# Side-chain replacements in a minibinder against a bacterial SseB protein N-terminal domain-containing protein

Target, SseB protein N-terminal domain-containing protein: MDMDATTPRTDVERLLLEMLQGQVDPESFARRLVDVEVFMPVKDEKYQIAGFQLSTKAQPLVVEDEEGNRVLITFSSPDRAKDFVAEYPGFGGGLLTEMSWILRRMGENMGLSINPGAELGYDFDADMVAMLASVLPEENQ

Starting binder: EKVRFYAWDPEKSRLSAEELAEATIEFWEEMQPGTVEENERRQRERREEGEAGVAEVLRRFGEALERMIREGRRRRRIR

Structure prediction before any mutation:
């Protein structure tokens, strides 16, 4: 067993470990999760296609799971993202932001993954994402 | 809410954090038109339901979470 894979290095990783070990009640988990900082990879391309400037738009990393559901990919830190995004051209960086910023803006019917494939990661389906978004306080508070 | 830019090679990035954030919002709106208005509507509904409504949503979230933990950690295959 890789000891580094289960040793948390960030607030979201510590919270995820607590959840996976049954050491935090779900309500407390949700309240803390919306305030953690995550890294969201964003593609930044600049080129023209068919007379359009398609490449001036930034695109977060959204993939499809095996069932065809769209999932927004996030990580607990840029270091955690590096190997994963290497398979996706154009992702040279991204945004570090609170989960709440993403939840208020990502829209419906999209899941959210934190550290896909990692021991200290979790995949939230679209219904769970919507529940988290619905309990956020007003943005300007 | 704070948004900060990070790049593994900063000299290759062409956008500021604010530009990336704005472009990301535009991307979500283009992918699902009405996203901004829908998010605002959802927040209004939450306010109208009050503390009891929030508590009920959090209870349902907790049930979903406990079900997923009971089933063990499942890793989604990402294409």
């Amino acid at each position: 067993m890789d000891m580094d894979a289960t040793t948390p290095r960030t607030d979201v990783e510590r919270l995820l470990l607590e959840m996976l070990q049954g050491q935090v009640d779900p309500e407390s988990f949700a309240r803390r999760l919306v305030d953690v900082e995550v890294f969201m990879p964003v593609k930044d391309e600049k080129y023209q296609i068919a007379g359009f400037q398609l490449s001036t738009k930034a695109q977060p990393l959204v993939v499809e799971d095996e069932e065809g559901n769209r999932v927004l990919i996030t990580f607990s830190s840029p270091d955690r993202a590096k190997d994963f995004v290497a398979e996706y051209p154009g992702f040279g960086g991204g945004l570090l932001t609170e989960m709440s910023w993403i939840l208020r803006r990502m829209g419906e019917n999209m899941g959210l993954s934190i550290n896909p494939g990692a021991e200290l990661g979790y995949d939230f389906d679209a219904d769970m994402v919507a529940m988290l978004a619905s309990v956020l306080p007003e943005e300007n508070q | 809410e704070k948004v900060r830019f990070y790049a593994w090679d900063p000299e290759k990035s062409r956008l500021s954090a604010e530009e990336l954030a704005e472009a990301t919002i535009e991307f979500w709106e283009e992918m699902q038109p009405g996203t901004v208005e829908e998010n605002e509507r959802r927040q209004r509904e939450r306010r109208e339901e009050g503390e009891a409504g929030v508590a009920e949503v959090l209870r349902r979230f907790g049930e979903a979470l406990e079900r997923m933990i009971r089933e063990g950690r499942r890793r989604r295959r990402i294409r």

None of these binders was made or assayed, so all structures and binding effects are predictions.

## Trial 1: L65Y and R74H

The binder's Leu65, in helix 3, lay against target Met19, Pro26, Phe29, Tyr122 and Met128, while its Arg74 grazed target Asp123. With both replaced, computed binding went up, and this became the current lead.

Tyr65 kept most of those contacts and hydrogen-bonded through its backbone to target Tyr122. His74 rested on that same tyrosine and formed a backbone hydrogen bond with target Asp123, possibly anchoring the binder's tail.

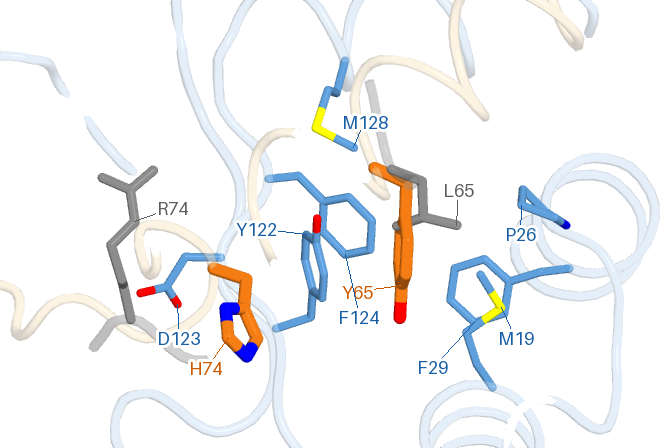
L65Y and R74H near target Met19, Tyr122 and Asp123, with old side chains gray, new ones orange and target residues blue. Dashes in these pictures mark polar contacts in a single prediction; the text counts only contacts that most of the models share.

## Trial 2: Y65L

This reversal removed the ring touching target Met19, Phe29, Tyr122 and Met128. Computed binding hardly moved, and Tyr65 stayed.

Leucine made the same contacts, including the backbone bond. Since this variant differed from the start only by R74H, histidine probably supplied the earlier gain.

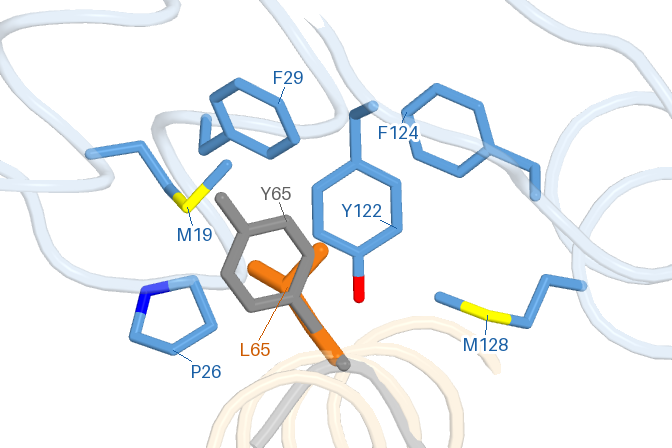
Y65L beside target Met19, Phe29, Tyr122 and Met128.

## Trial 3: T35A

Binder Thr35, in helix 2, only brushed target Arg105, Met106 and Gly107. The modelled interface improved with alanine, which was carried forward.

Ala35 itself touched little, but binder Asn39 and Gln43 gained hydrogen bonds to the target backbone at Leu103 and Ala133. A smaller, helix-friendly residue may have let the helix settle better.

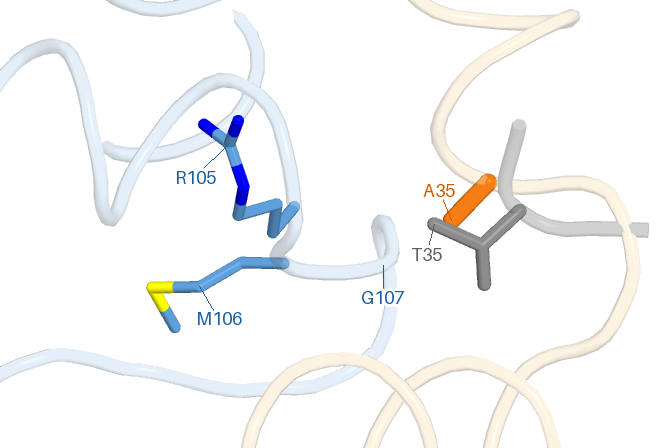
T35A next to target Arg105, Met106 and Gly107.

## Trial 4: F5Y

On the binder's strand, Phe5 skimmed target Gly93, Gly94 and Leu95. The calculation was indifferent to tyrosine, so the current lead stood. Tyr5 sat more snugly on those residues, apparently to little effect.

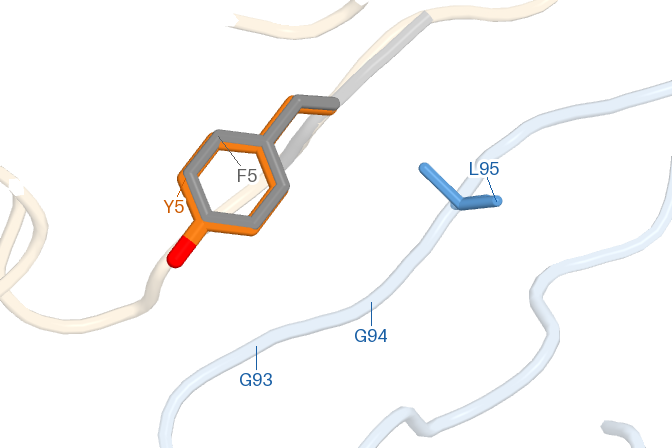
F5Y alongside target Gly93, Gly94 and Leu95.

## Trial 5: R76N

Arg76, in the binder's tail, formed a salt bridge with target Glu67 and a backbone hydrogen bond to target Asp123. Predicted binding stayed level, and the replacement was dropped. Asparagine lost both interactions, suggesting that neither was essential.

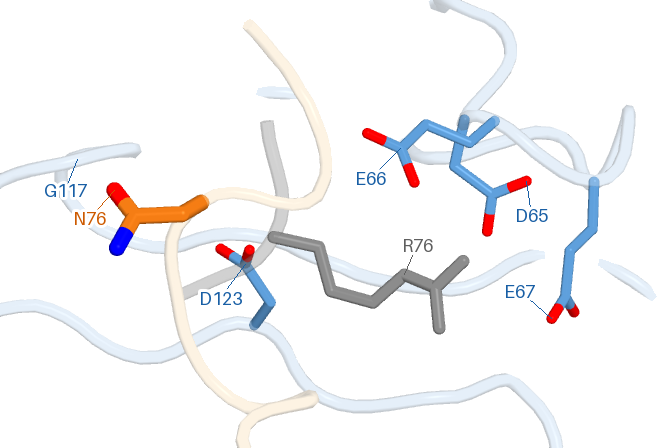
R76N near target Glu66, Glu67 and Asp123.

## Trial 6: W28F

Binder Trp28, in helix 1, pressed against target Pro60, Leu72, Arg105 and Met106. Phenylalanine brought a predicted gain and entered the current lead.

It exchanged target Met106 for Met40, while binder Met31 and Gln32 reached target Met110 and Asn109, respectively. The smaller ring probably fitted this largely hydrophobic pocket more comfortably.

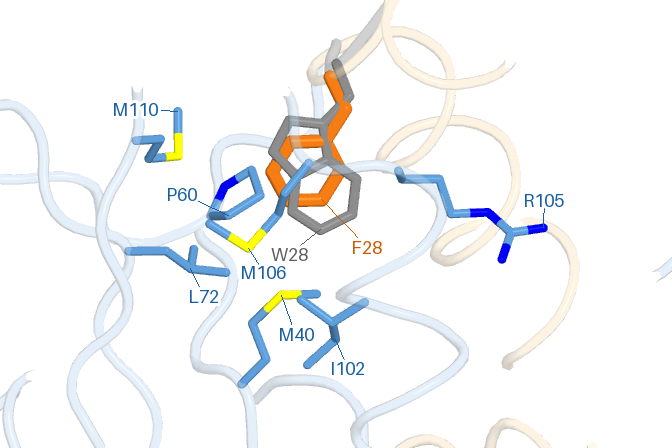
W28F among target Met40, Pro60, Leu72 and Arg105.

## Trial 7: Q32S and V36I

Binder Gln32 touched target Gly107 and hydrogen-bonded to the backbone of Glu108 and Asn109; binder Val36 leaned on target Arg105. The pair left computed binding essentially unchanged and was not kept.

Serine bonded to the target's Gly107 backbone instead, and isoleucine preserved valine's contact, so each seemed an adequate substitute.

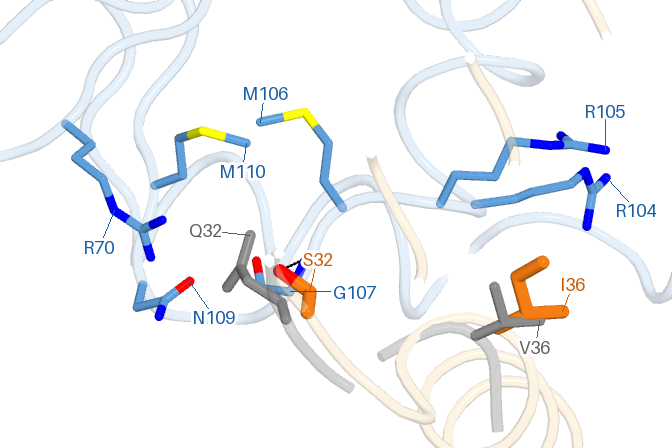
Q32S and V36I by target Arg105, Gly107 and Asn109.

## Trial 8: E1D

The binder's Glu1 sat near like charges on target Glu98 and Glu139. Neither gain nor loss was predicted, and Glu1 remained. Aspartate had no lasting target contact; repulsion at a presumably mobile terminus may have cost little.

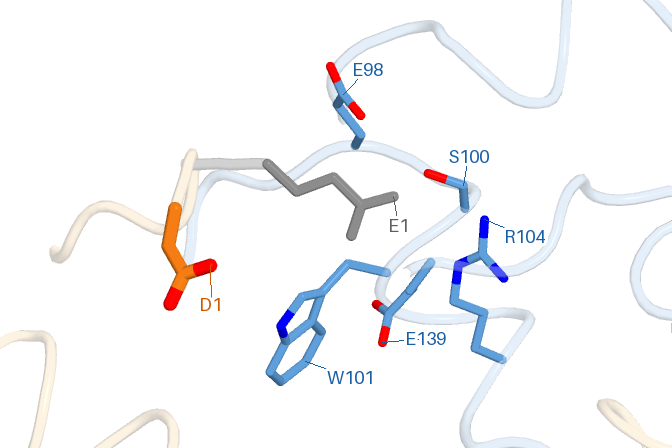
E1D with target Glu98, Trp101 and Glu139.

## Trial 9: L20M and R75Y

Binder Leu20 contacted target Val42 and Leu95, while binder Arg75 formed a salt bridge with target Glu119 and bonded to the Ala118 backbone. The modelled interface deteriorated, and the pair was discarded.

Met20 added target Ala58, but Tyr75 merely rested on target Gly117. Losing arginine's polar interactions is a plausible cause, although neither replacement was tried alone.

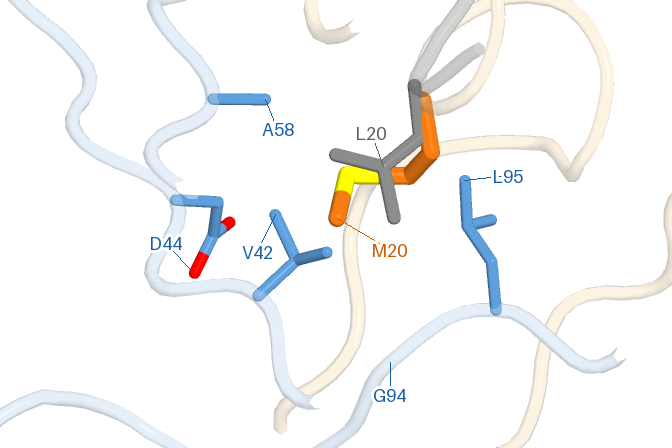
L20M beside target Val42, Ala58 and Leu95.

## Trial 10: I25T and F28Y

In binder helix 1, Ile25 lay on target Trp101 and Arg105, and Phe28 on target Met40, Pro60, Leu72 and Arg105. Computed binding went down sharply, leaving the current lead in place.

Thr25 hydrogen-bonded to target Arg105 but lost Trp101, and Tyr28 lost target Met40 and Leu72. Hydroxyl groups are costly to bury and probably suited this greasy patch poorly, though the two effects cannot be separated.

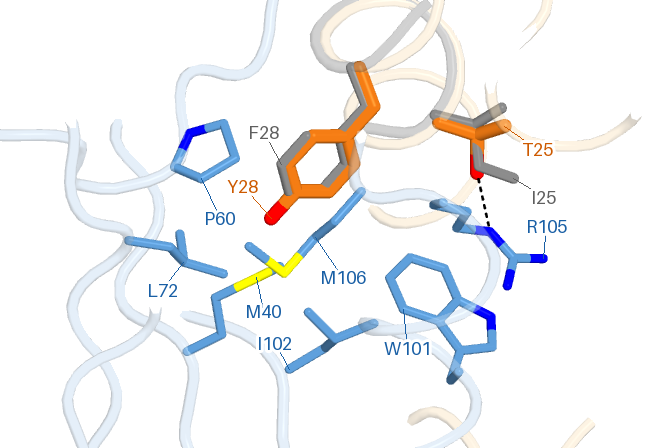
I25T and F28Y amid target Met40, Leu72, Trp101 and Arg105.

## Trial 11: M68L and I78M

Binder Met68 touched target Asp125, and binder Ile78 touched target Val63. The calculation disfavored the combination, so both original residues stayed.

Leu68 shifted to target Tyr122, and Met78 reached further, to target Asp65 and Val71. Binder Arg73 lost its salt bridge to target Asp125, but other bridges formed, so the contacts offer no clear explanation.

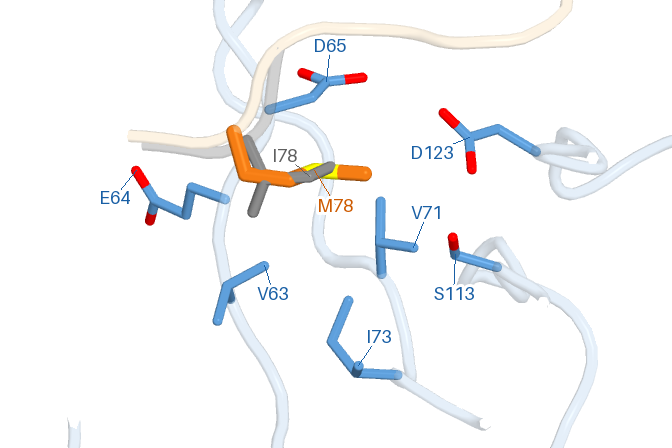
I78M near target Val63, Asp65 and Val71.

## Trial 12: R77K

Arg77 of the binder made only glancing contact with target Asp65 and Glu66. Lysine was neutral in the calculation and was not adopted. It found no steady partner, consistent with a peripheral position.

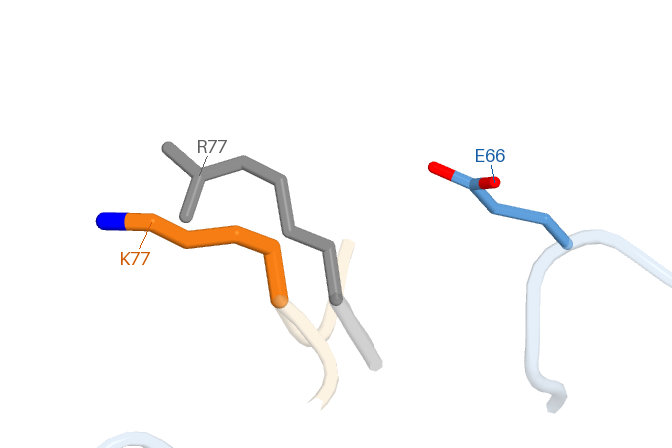
R77K beside target Glu66.

## Trial 13: A21I and F27W

Binder Ala21 met target Trp101, while binder Phe27 covered target Gln59, Pro60 and Val62. The calculation favored this pair, and both joined the current lead.

Ile21 contacted target Leu95 instead, binder Thr24 also reached that leucine, and Trp27 kept phenylalanine's partners. Larger hydrophobic side chains may have filled the surface better, but neither can be credited individually.

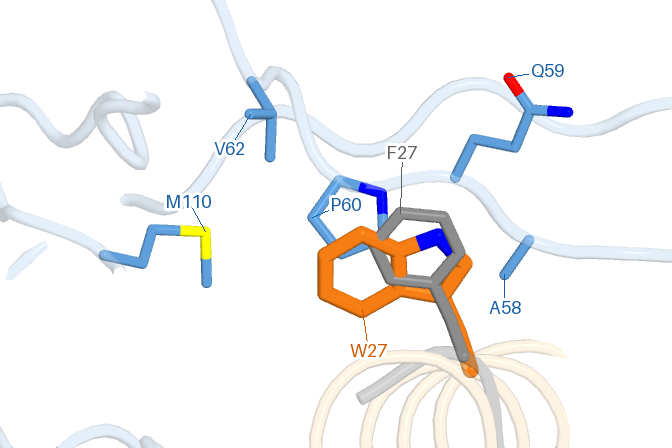
F27W over target Gln59, Pro60 and Val62.

## Trial 14: A7S and T24V

Binder Ala7 scarcely reached target Gly92 and Gly93; binder Thr24 sat against target Leu95 and Trp101. The modelled interface held steady, as did the current lead.

Ser7 hydrogen-bonded to the target's Gly92 backbone, and Val24 added target Val42. The new bond may simply have replaced one to water.

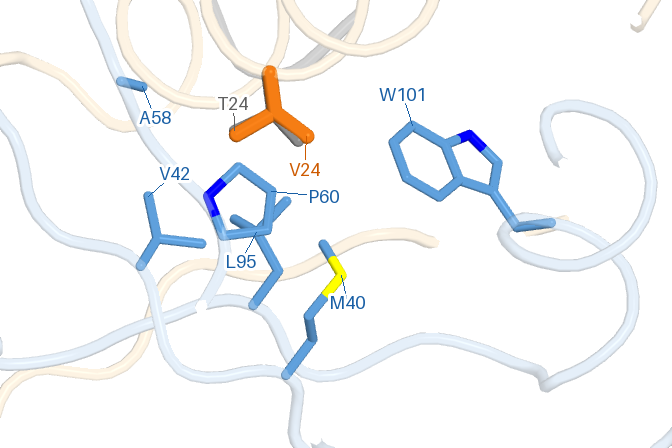
T24V among target Val42, Leu95 and Trp101.

## Trial 15: R47I and F61V

Binder Arg47 bonded to the target's Leu136 backbone and touched its Glu138. Binder Phe61 nestled among target Phe29, Ala30, Phe124, Met128, Met131 and Leu132. A predicted loss followed, and neither replacement was retained.

Ile47 lost the hydrogen bond, Val61 fell short of target Phe29 and Phe124, and binder Tyr65 also lost packing. An underfilled pocket seems likely, though removing the arginine may have contributed.

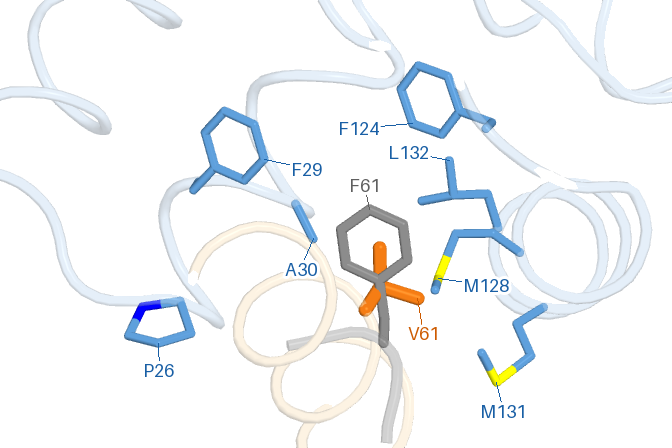
F61V facing target Phe29, Phe124, Met128 and Leu132.

## Trial 16: V3I and T24L

Binder Val3 and Thr24 both touched target Leu95 and Trp101, with the valine also meeting target Thr97. Computed binding was much the same, so the current lead was kept.

Ile3 preserved its contacts. Leu24 spread onto target Met40, Val42, Ala58 and Gln59 but left Trp101, and binder Phe28 lost target Met40, suggesting that packing was mainly redistributed.

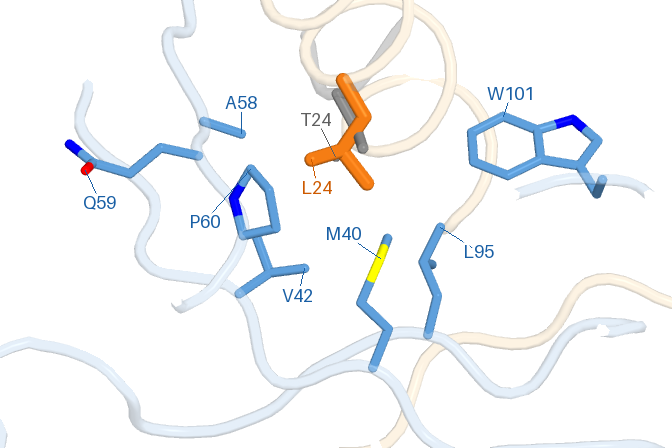
T24L near target Met40, Val42, Ala58 and Leu95.

## Trial 17: Y65L

Binder Tyr65 now lay against target Met19, Phe29, Tyr122, Phe124 and Met128. Restoring leucine made no appreciable predicted difference, and tyrosine stayed. Leu65 traded target Phe124 for Pro26 and kept the backbone bond to Tyr122, so either side chain appeared sufficient.

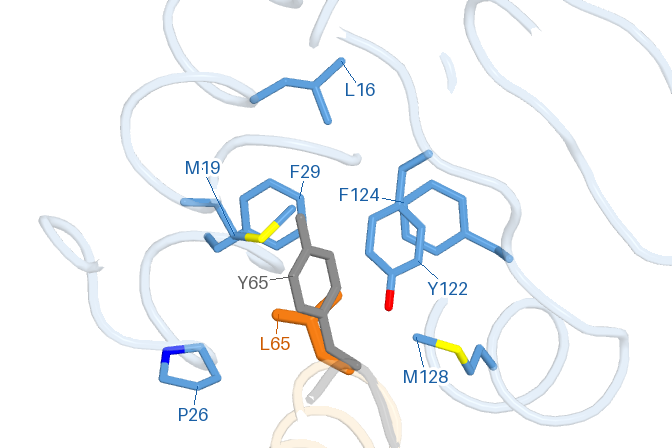
Y65L among target Pro26, Phe29, Tyr122 and Phe124.

## The best design and what this target wants

The best design came from trial 13 and carried A21I, F27W, W28F, T35A, L65Y and R74H. Its computed binding was far better than the start's.

Final binder: EKVRFYAWDPEKSRLSAEELIEATIEWFEEMQPGAVEENERRQRERREEGEAGVAEVLRRFGEAYERMIREGRHRRRIR

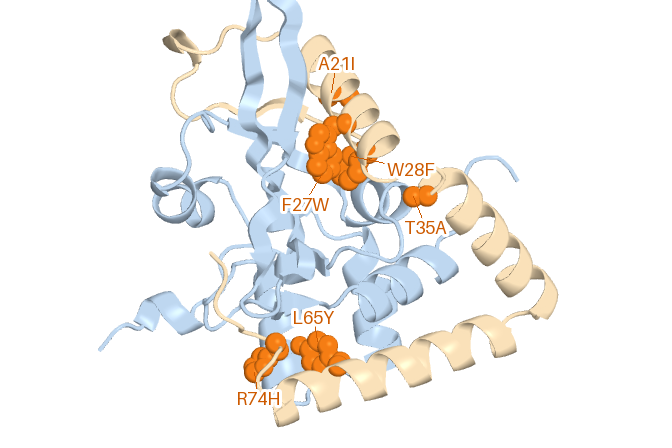
The final complex, with the target pale blue, the binder pale orange and side chains differing from the start as orange spheres.

The predictions favor hydrophobic anchors on two target patches. In binder helix 1, that means Phe28 rather than tryptophan against target Met40 and Leu72, Ile25 on target Trp101, and Ile21 together with Trp27. In helix 3, it means a large ring at 61 reaching target Phe29 and Phe124, supported by tyrosine or leucine at 65. Binder Arg4, Tyr6 and Trp8 also pair with the target backbone at Leu96, Gly94 and Gly92, though they were never varied.

Around those anchors, the calculation favors a small alanine at binder position 35, histidine at 74 against target Tyr122, and probably arginine at 75 facing target Glu119. Judging from paired replacements, it argues against hydroxyls at 25 and 28, shrinking 61 while removing Arg47, L20M with R75Y, and M68L with I78M. Extra contacts at binder positions 5, 7 and 24 brought no predicted gain.